The target was a bacterial DUF3606 domain-containing protein.

Target sequence: MGSETETTTKVNKYKVERVEKTEAPDGMPEGNWHRYVIGQGSSRIEGLKTGTLKAVTQHAQTVAEDLNSRAGKGNSAYAARKRK

Starting antibody Fv, with heavy (HC) and light (LC) chains each numbered sequentially: VH: EVQLLESGGGLVQPGGSLRLSCAASGFYVEFHLISWVRQAPGKGLEWVSSILAELNLDYYADSVKGRFTISRDNSKNTLYLQMNSLRAEDTAVYYCARGGNKGSSSGSSERVWGQGTTVTVSS VL: QAVLTQPASLSASPGASASLTCTLRSGSSVSIYRRYWYQQKPGSPPQYLLRYNSDSDKQQGSGVPSRFSGSKDASANAGILLISGLQSEDEADYYCMIGHKLGEVFGGGTKLTVL

Predicted complex (target, then binder):
């Protein structure tokens, strides 16, 4: 029995759920700050990025795609998504 | 769930170097503001350095600028604090901490602290 | 630049209230900063208690009892951590903090003794 299809089909994918304007963190310069939320089932990952709503949304979609491509469930390891 | 574990402390002579590690679990380090805060024996808390990796932001207290470097290895979900040219006044427990700022990536002011690692700089 | 000053120690009786001050010395008003408060017991890392800027801009830490609250005294340029109904487990060091100029500034801490 070498099939893994049942395991694969039961895992919810990471999806961008919302991107919203937010304040700069305390002590940081003003800017076009956005918070993005990526969900997987009942789990949520939040990120913070500056840029237009469109640019931050595209970034969040890239993050979700990267997470899906490297999905090891419950794994906190993070693969580099960009050059240093 | 969210945990931070510091390591790499020890006894070192003045002028020496150490590299501290902060291994994180339950979250991805790249997406969060993460700080190093130290506490000398019998003294208060002193901020050392912070990193917000998604923005390529890292910054330092004046007392450590030019000597300390914060960095990350995302594949190991670990932050590092490289400490060079160590002085007696760098003797402290070093904590790493996630978040703890309104507007941080977690959307929460909740700061999660590790247990700390001890650095002793003495002849 | 920014300096947060806290009294080094404070004592109060069980059941009473303690008012811990955190005074900003920078020429800037304390009202432009959110003040973050931490509790630290011997041998342990600090723990987040709450933040306060105003009654509409505050947050209580998870699991932190409501007897811990924040306020400010604008005339003294100070943030305040109020602990009512003091219990013996409230004996600890208390730190305030602000975000300032791409960094963090901590007060010197107050050792609260519950007699």

All structures and outcomes here were predicted computationally, and none was tested by experiment.

Compared with the starting design, the first template, the variant carrying tyrosine in place of both HC Phe31 and HC Asn101 showed essentially unchanged predicted affinity. In CDR-H1, Tyr31 kept phenylalanine's contact with target Val63 but traded Ile45 for a hydrogen bond to Asp66. In CDR-H3, Tyr101 lost asparagine's bond to the target Asp26 backbone. These changes may have cancelled, and neither mutation was kept.

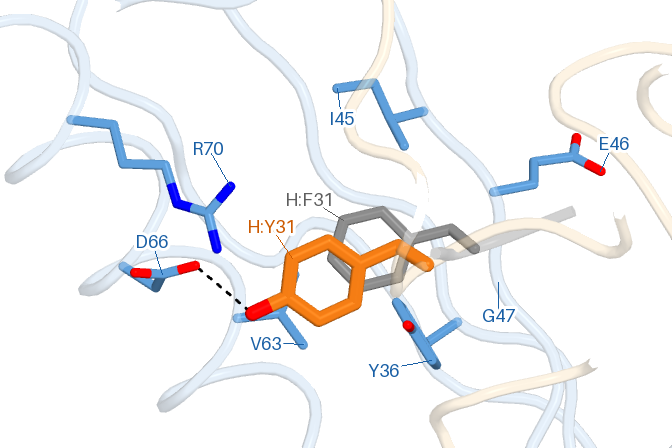
Tyrosine in place of HC Phe31, with the old side chain gray, the new one orange, and target residues including Ile45, Val63 and Asp66 blue. The close-ups each come from a single predicted structure, whose polar contacts are dashed; the discussion ignores those that don't recur across predictions.

The binding prediction for aspartate in place of LC Arg34 was a large loss. This CDR-L1 arginine had formed salt bridges with target Glu23 and Asp26, whereas the variant could not be placed reliably. A carboxylate beside those acids was probably repelled. The template stood.

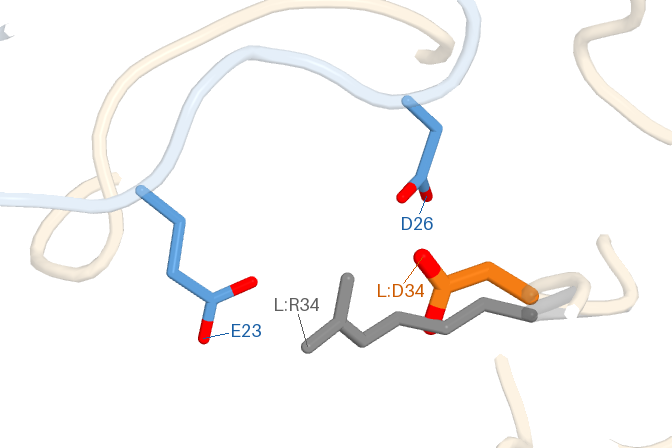
Aspartate in place of LC Arg34, overlaid on the template's pose beside target Glu23 and Asp26.

Within the binder, tryptophan in place of HC Phe31 and lysine in place of HC Gly107 sharply decreased predicted affinity. Phe31 had rested against target Ile45 and Val63, and the Gly107 backbone in CDR-H3 had hydrogen-bonded to target Glu46. No dependable complex emerged. Either larger side chain might have crowded its site, and both were dropped.

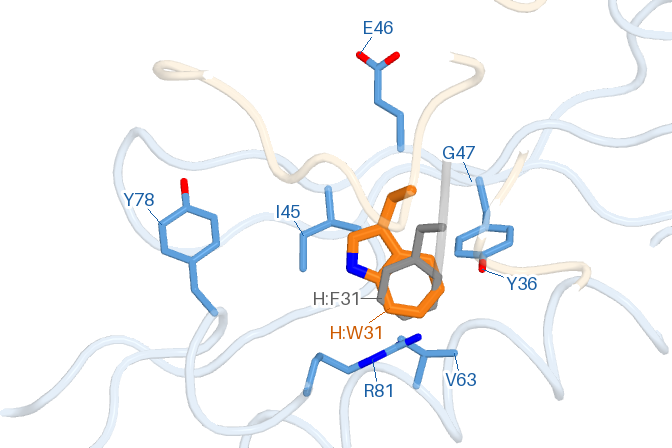
Tryptophan in place of HC Phe31, with target Tyr36, Ile45 and Val63.

The entry for histidine in place of HC Tyr28 and tyrosine in place of HC His32 was strongly unfavorable for modelled binding. Tyr28 had lain against target Ile45, Leu67, Ser76 and Tyr78, while His32, also in CDR-H1, had no consistent partner. Lost Tyr28 packing was a plausible cause, though the variant's pose was uncertain and neither mutation was isolated. The template stayed.

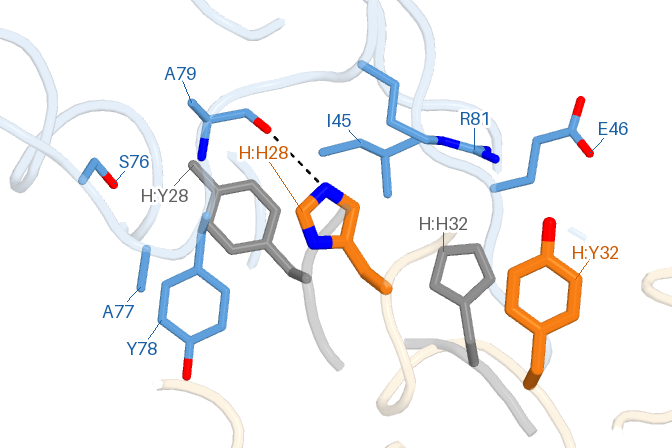
Histidine in place of HC Tyr28 and tyrosine in place of HC His32, with target Ile45, Ser76 and Tyr78.

The complex bearing phenylalanine in place of HC Leu52 and asparagine in place of HC Glu54 was predicted to be tighter than the template's. In CDR-H2, Phe52 retained leucine's contact with target Met28 and also reached Leu48, while position 54 switched its hydrogen bond from target His59 to Tyr36. Broader hydrophobic cover, the new polar partner or both may have helped. This variant became the template.

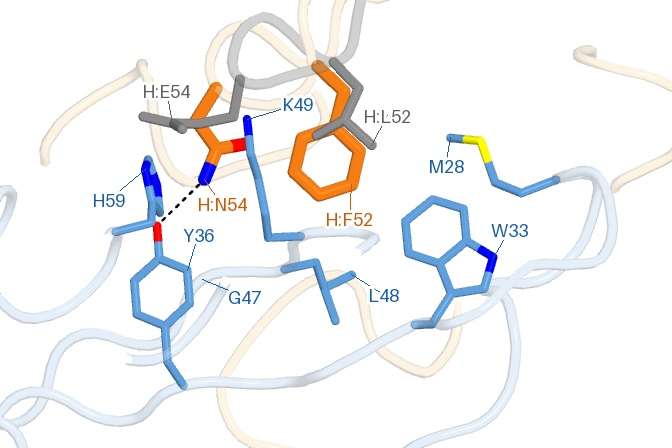
Phenylalanine in place of HC Leu52 and asparagine in place of HC Glu54, with target Met28, Tyr36, Leu48 and His59.

Compared with that template, the binder carrying histidine in place of LC Arg34 and glycine in place of LC Leu102 gained predicted affinity. His34 still leaned on target Asp26 but lacked arginine's salt bridges. In CDR-L3, Gly102 preserved the backbone hydrogen bond to target Gly27 while giving up Met28 and Pro29. These lost contacts did not explain the gain. Both mutations were carried forward.

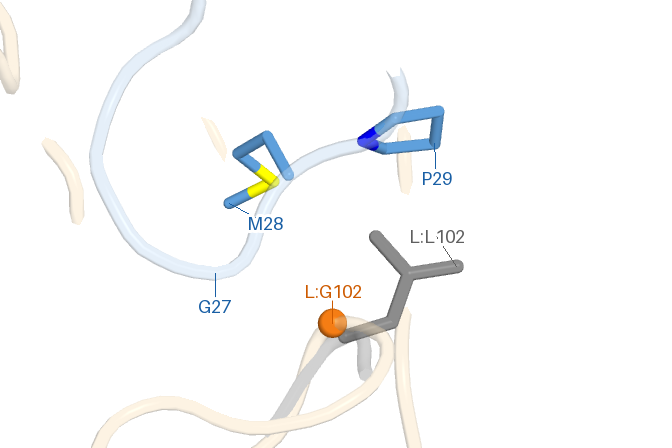
Glycine in place of LC Leu102, with target Gly27, Met28 and Pro29.

The computed binding call for tryptophan in place of HC Phe31 and asparagine in place of LC Gly102 was a large loss. Phe31 had covered target Ile45 and Val63, and Gly102 had bonded to target Gly27. The variant found no reliable pose and was discarded. Tryptophan's recurrence suggested excess bulk at HC 31, although it had again come with another mutation.

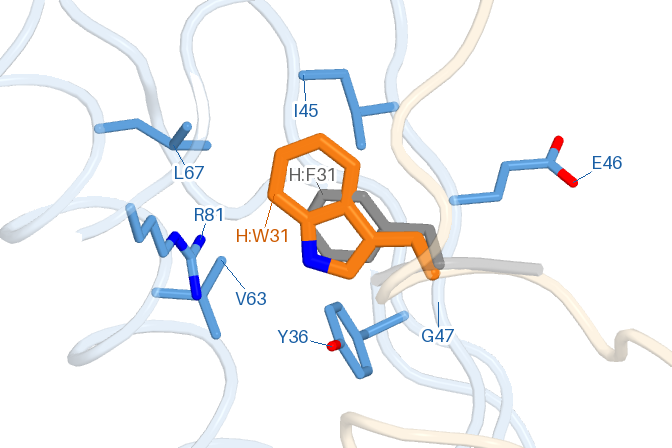
Tryptophan in place of HC Phe31, with target Ile45, Val63 and Leu67.

Putting threonine in place of HC Ser105 and phenylalanine in place of LC Tyr36 greatly decreased expected affinity. Thr105 settled against target Glu46, which serine had only grazed. Phe36, lacking tyrosine's hydroxyl, lost both the hydrogen bond and the packing with target Asp26, and HC Asn101 lost its bond to that residue too. A weaker hold on Asp26 seemed the likelier cause. Neither mutation was retained.

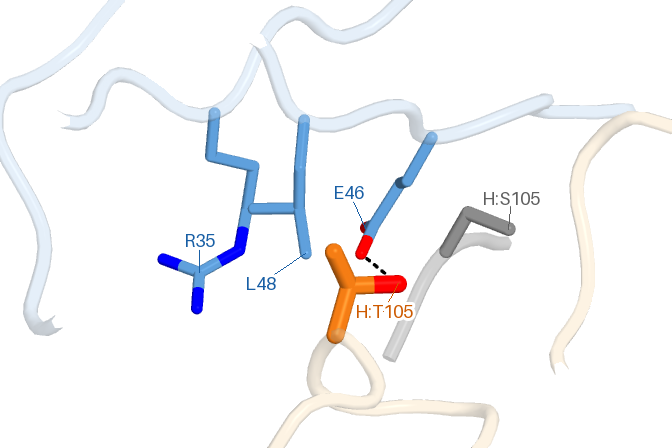
Threonine in place of HC Ser105, with the template overlaid on the new pose near target Arg35, Glu46 and Leu48.

The entry for isoleucine in place of HC Leu33 and tyrosine in place of HC Phe52 was about neutral for predicted binding. Leu33 had skimmed target Met28, whereas Ile33 sat against target Pro25. In this template Phe52 touched target Pro25, Met28, Trp33 and Leu48, but Tyr52 held none steadily. Ile33 and a new contact between HC Ser106 and target Arg35 may have compensated. The template was unchanged.

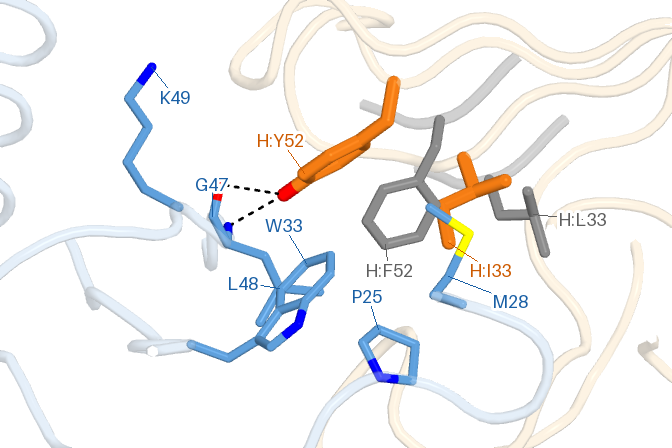
Isoleucine in place of HC Leu33 and tyrosine in place of HC Phe52, with target Pro25, Met28, Trp33 and Leu48.

The complex with tyrosine in place of LC Gly99 was modelled as tighter than the template's. This CDR-L3 glycine had scarcely reached target Asp26 and Gly27, while the tyrosine pressed against Asp26, plausibly filling unused space. Elsewhere, HC Tyr28 gained contact with target Tyr78, while HC Tyr59 and LC Tyr36 lost their packing against target Met28 and Asp26, respectively. The variant became the template.

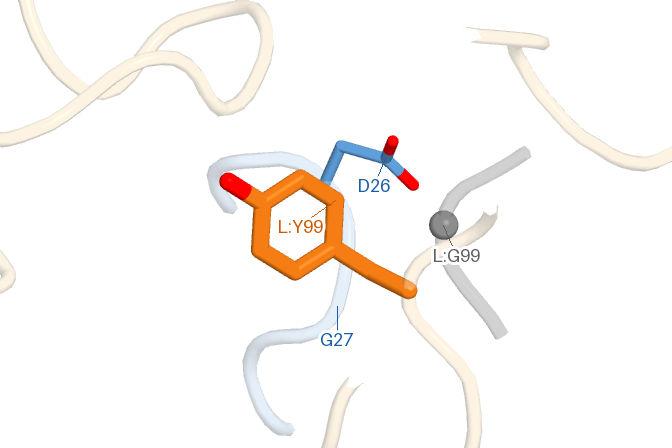
Tyrosine in place of LC Gly99, with target Asp26 and Gly27.

Relative to this template, the binder carrying valine in place of both HC Phe27 and HC Tyr28 lost predicted affinity. Position 27 gave up only marginal contact with target Ala77 and Tyr78. Tyr28, however, had hydrogen-bonded to target Tyr14 and nestled among Ile45, Leu67, Arg70, Ala77 and Tyr78. Val28, probably too short for that site, merely brushed target Ile45 and Arg70, and the pose shifted. Both mutations were set aside.

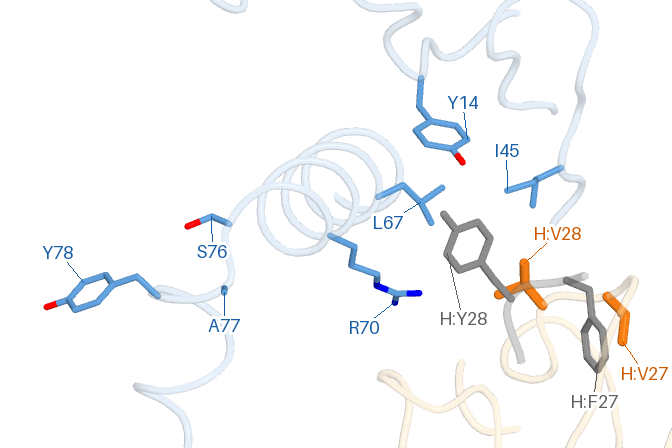
Valine in place of HC Phe27 and HC Tyr28, with target Tyr14, Ile45, Leu67, Arg70 and Tyr78.

The binding prediction for threonine in place of HC Ser105 and phenylalanine in place of LC Tyr36, now on the newer template, was a large loss. Thr105, like serine, hardly met target Glu46, and Phe36 again forfeited the hydrogen bond to target Asp26. HC Asn101 also stopped packing there. This pointed to the hydroxyl without isolating it, and the template stood.

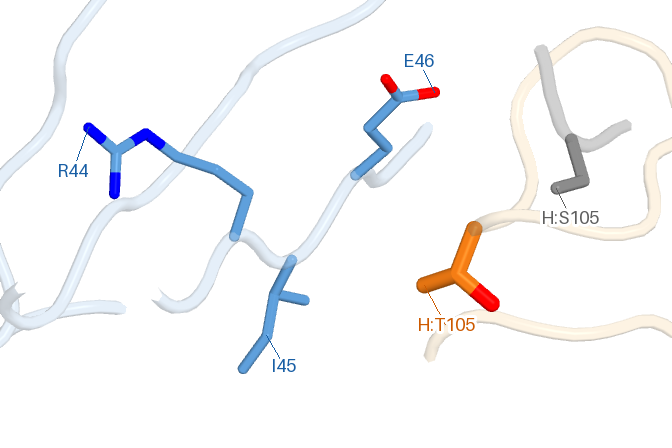
Threonine in place of HC Ser105, with the template overlaid on the new pose near target Arg44, Ile45 and Glu46.

Introducing lysine in place of HC Glu30 and histidine in place of HC Gly103 steeply reduced computed affinity. Glu30 had formed a salt bridge with target Arg70, despite lying near the like-charged Asp66, and the Gly103 backbone had hydrogen-bonded to target Arg35. The variant had no trustworthy pose and was dropped. Repulsion from Arg70 or crowding in CDR-H3 could have been responsible.

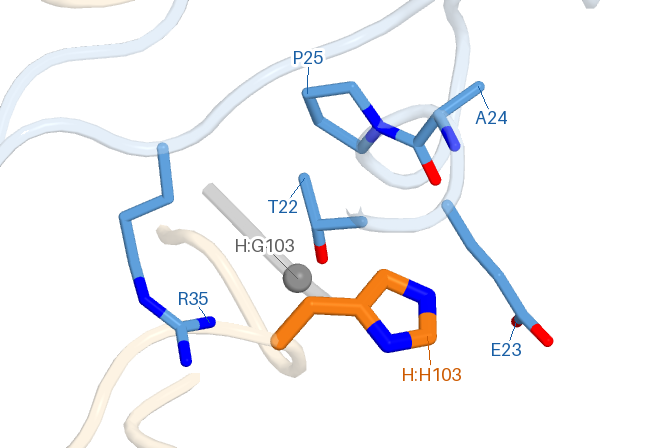
Histidine in place of HC Gly103, with target Glu23, Pro25 and Arg35.

The entry for asparagine in place of HC Tyr28 was strongly unfavorable for predicted binding. Asn28 kept none of tyrosine's contacts, including those with target Tyr14, Ile45 and Leu67. The binder shifted, parting HC Phe31 from target Leu67 and HC Phe52 from target Leu48. This lone mutation suggested that the large aromatic side chain anchored the wider interface, and Tyr28 stayed.

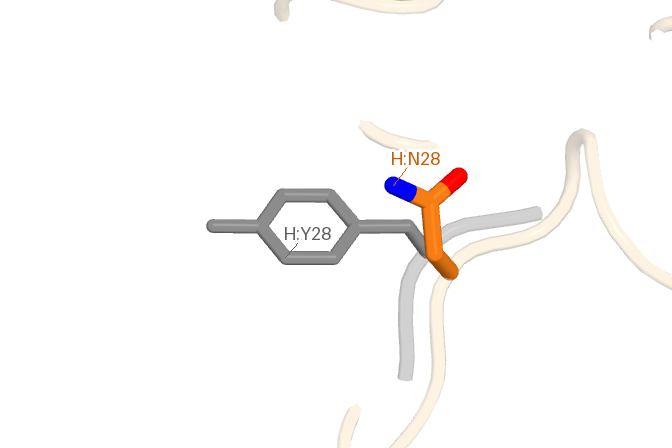
Asparagine in place of HC Tyr28, with the template overlaid on the new pose.

The complex bearing asparagine in place of HC Tyr28 and aspartate in place of HC Phe31 was expected to be far looser than the template's. In a shifted pose, Asn28 left tyrosine's site and only grazed target Tyr36 and Val63. Asp31 hydrogen-bonded to target Tyr36 and His59 but abandoned phenylalanine's contacts with Ile45, Val63 and Leu67. HC Glu30 also lost its salt bridge. New polar bonds apparently could not replace the hydrophobic packing, and the variant was discarded.

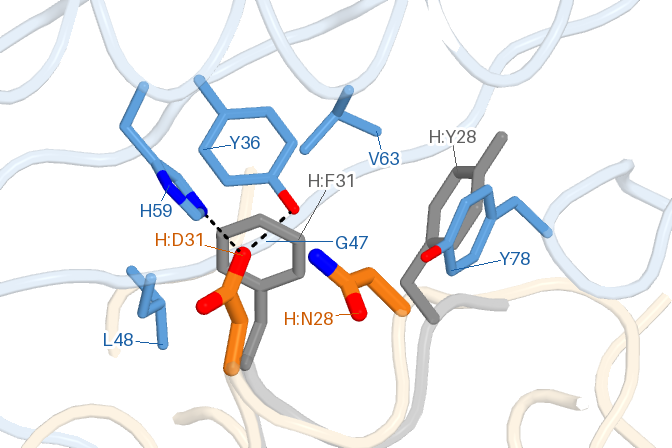
Asparagine in place of HC Tyr28 and aspartate in place of HC Phe31, with the template overlaid on the new pose near target Tyr36, His59 and Val63.

The best design carried the mutations to HC Phe52, HC Asn54, LC His34, LC Tyr99 and LC Gly102, and was predicted to bind far better than the start, with a confidently modelled interface.

Final sequence: VH: EVQLLESGGGLVQPGGSLRLSCAASGFYVEFHLISWVRQAPGKGLEWVSSIFANLNLDYYADSVKGRFTISRDNSKNTLYLQMNSLRAEDTAVYYCARGGNKGSSSGSSERVWGQGTTVTVSS VL: QAVLTQPASLSASPGASASLTCTLRSGSSVSIYHRYWYQQKPGSPPQYLLRYNSDSDKQQGSGVPSRFSGSKDASANAGILLISGLQSEDEADYYCMIYHKGGEVFGGGTKLTVL

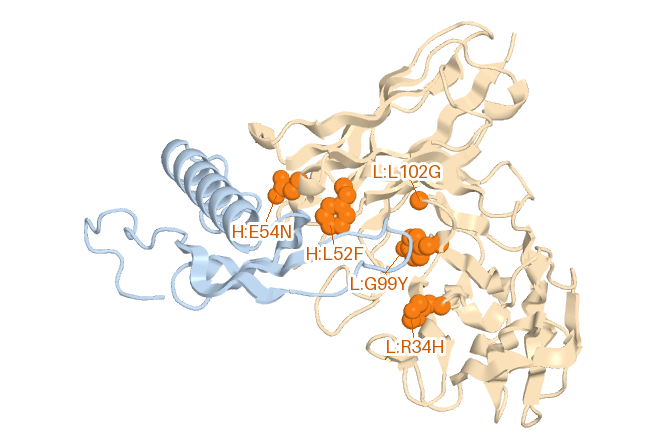
The final complex, with the target pale blue, the binder pale orange and side chains differing from the start as orange spheres.

Overall, the predictions favored aromatic residues over target Ile45, Val63 and Leu67: tyrosine at HC 28 and phenylalanine at HC 31, where tyrosine also appeared tolerable. Nearby, HC Glu30 paired with target Arg70. Around target Met28, Leu48 and Lys49, they favored hydrophobic HC Phe52 together with neutral, polar HC Asn54. Target Asp26 was best served by LC Tyr99 packing and the LC Tyr36 hydrogen bond, alongside the pair of LC His34 and Gly102, and needed no salt bridge. The predictions argued most directly against asparagine at HC 28 and aspartate at LC 34. On paired mutations alone, they also discouraged histidine or valine at HC 28, tryptophan or aspartate at HC 31, lysine at HC 30, removing the LC Tyr36 hydroxyl, and bulky replacements for HC Gly103 or Gly107.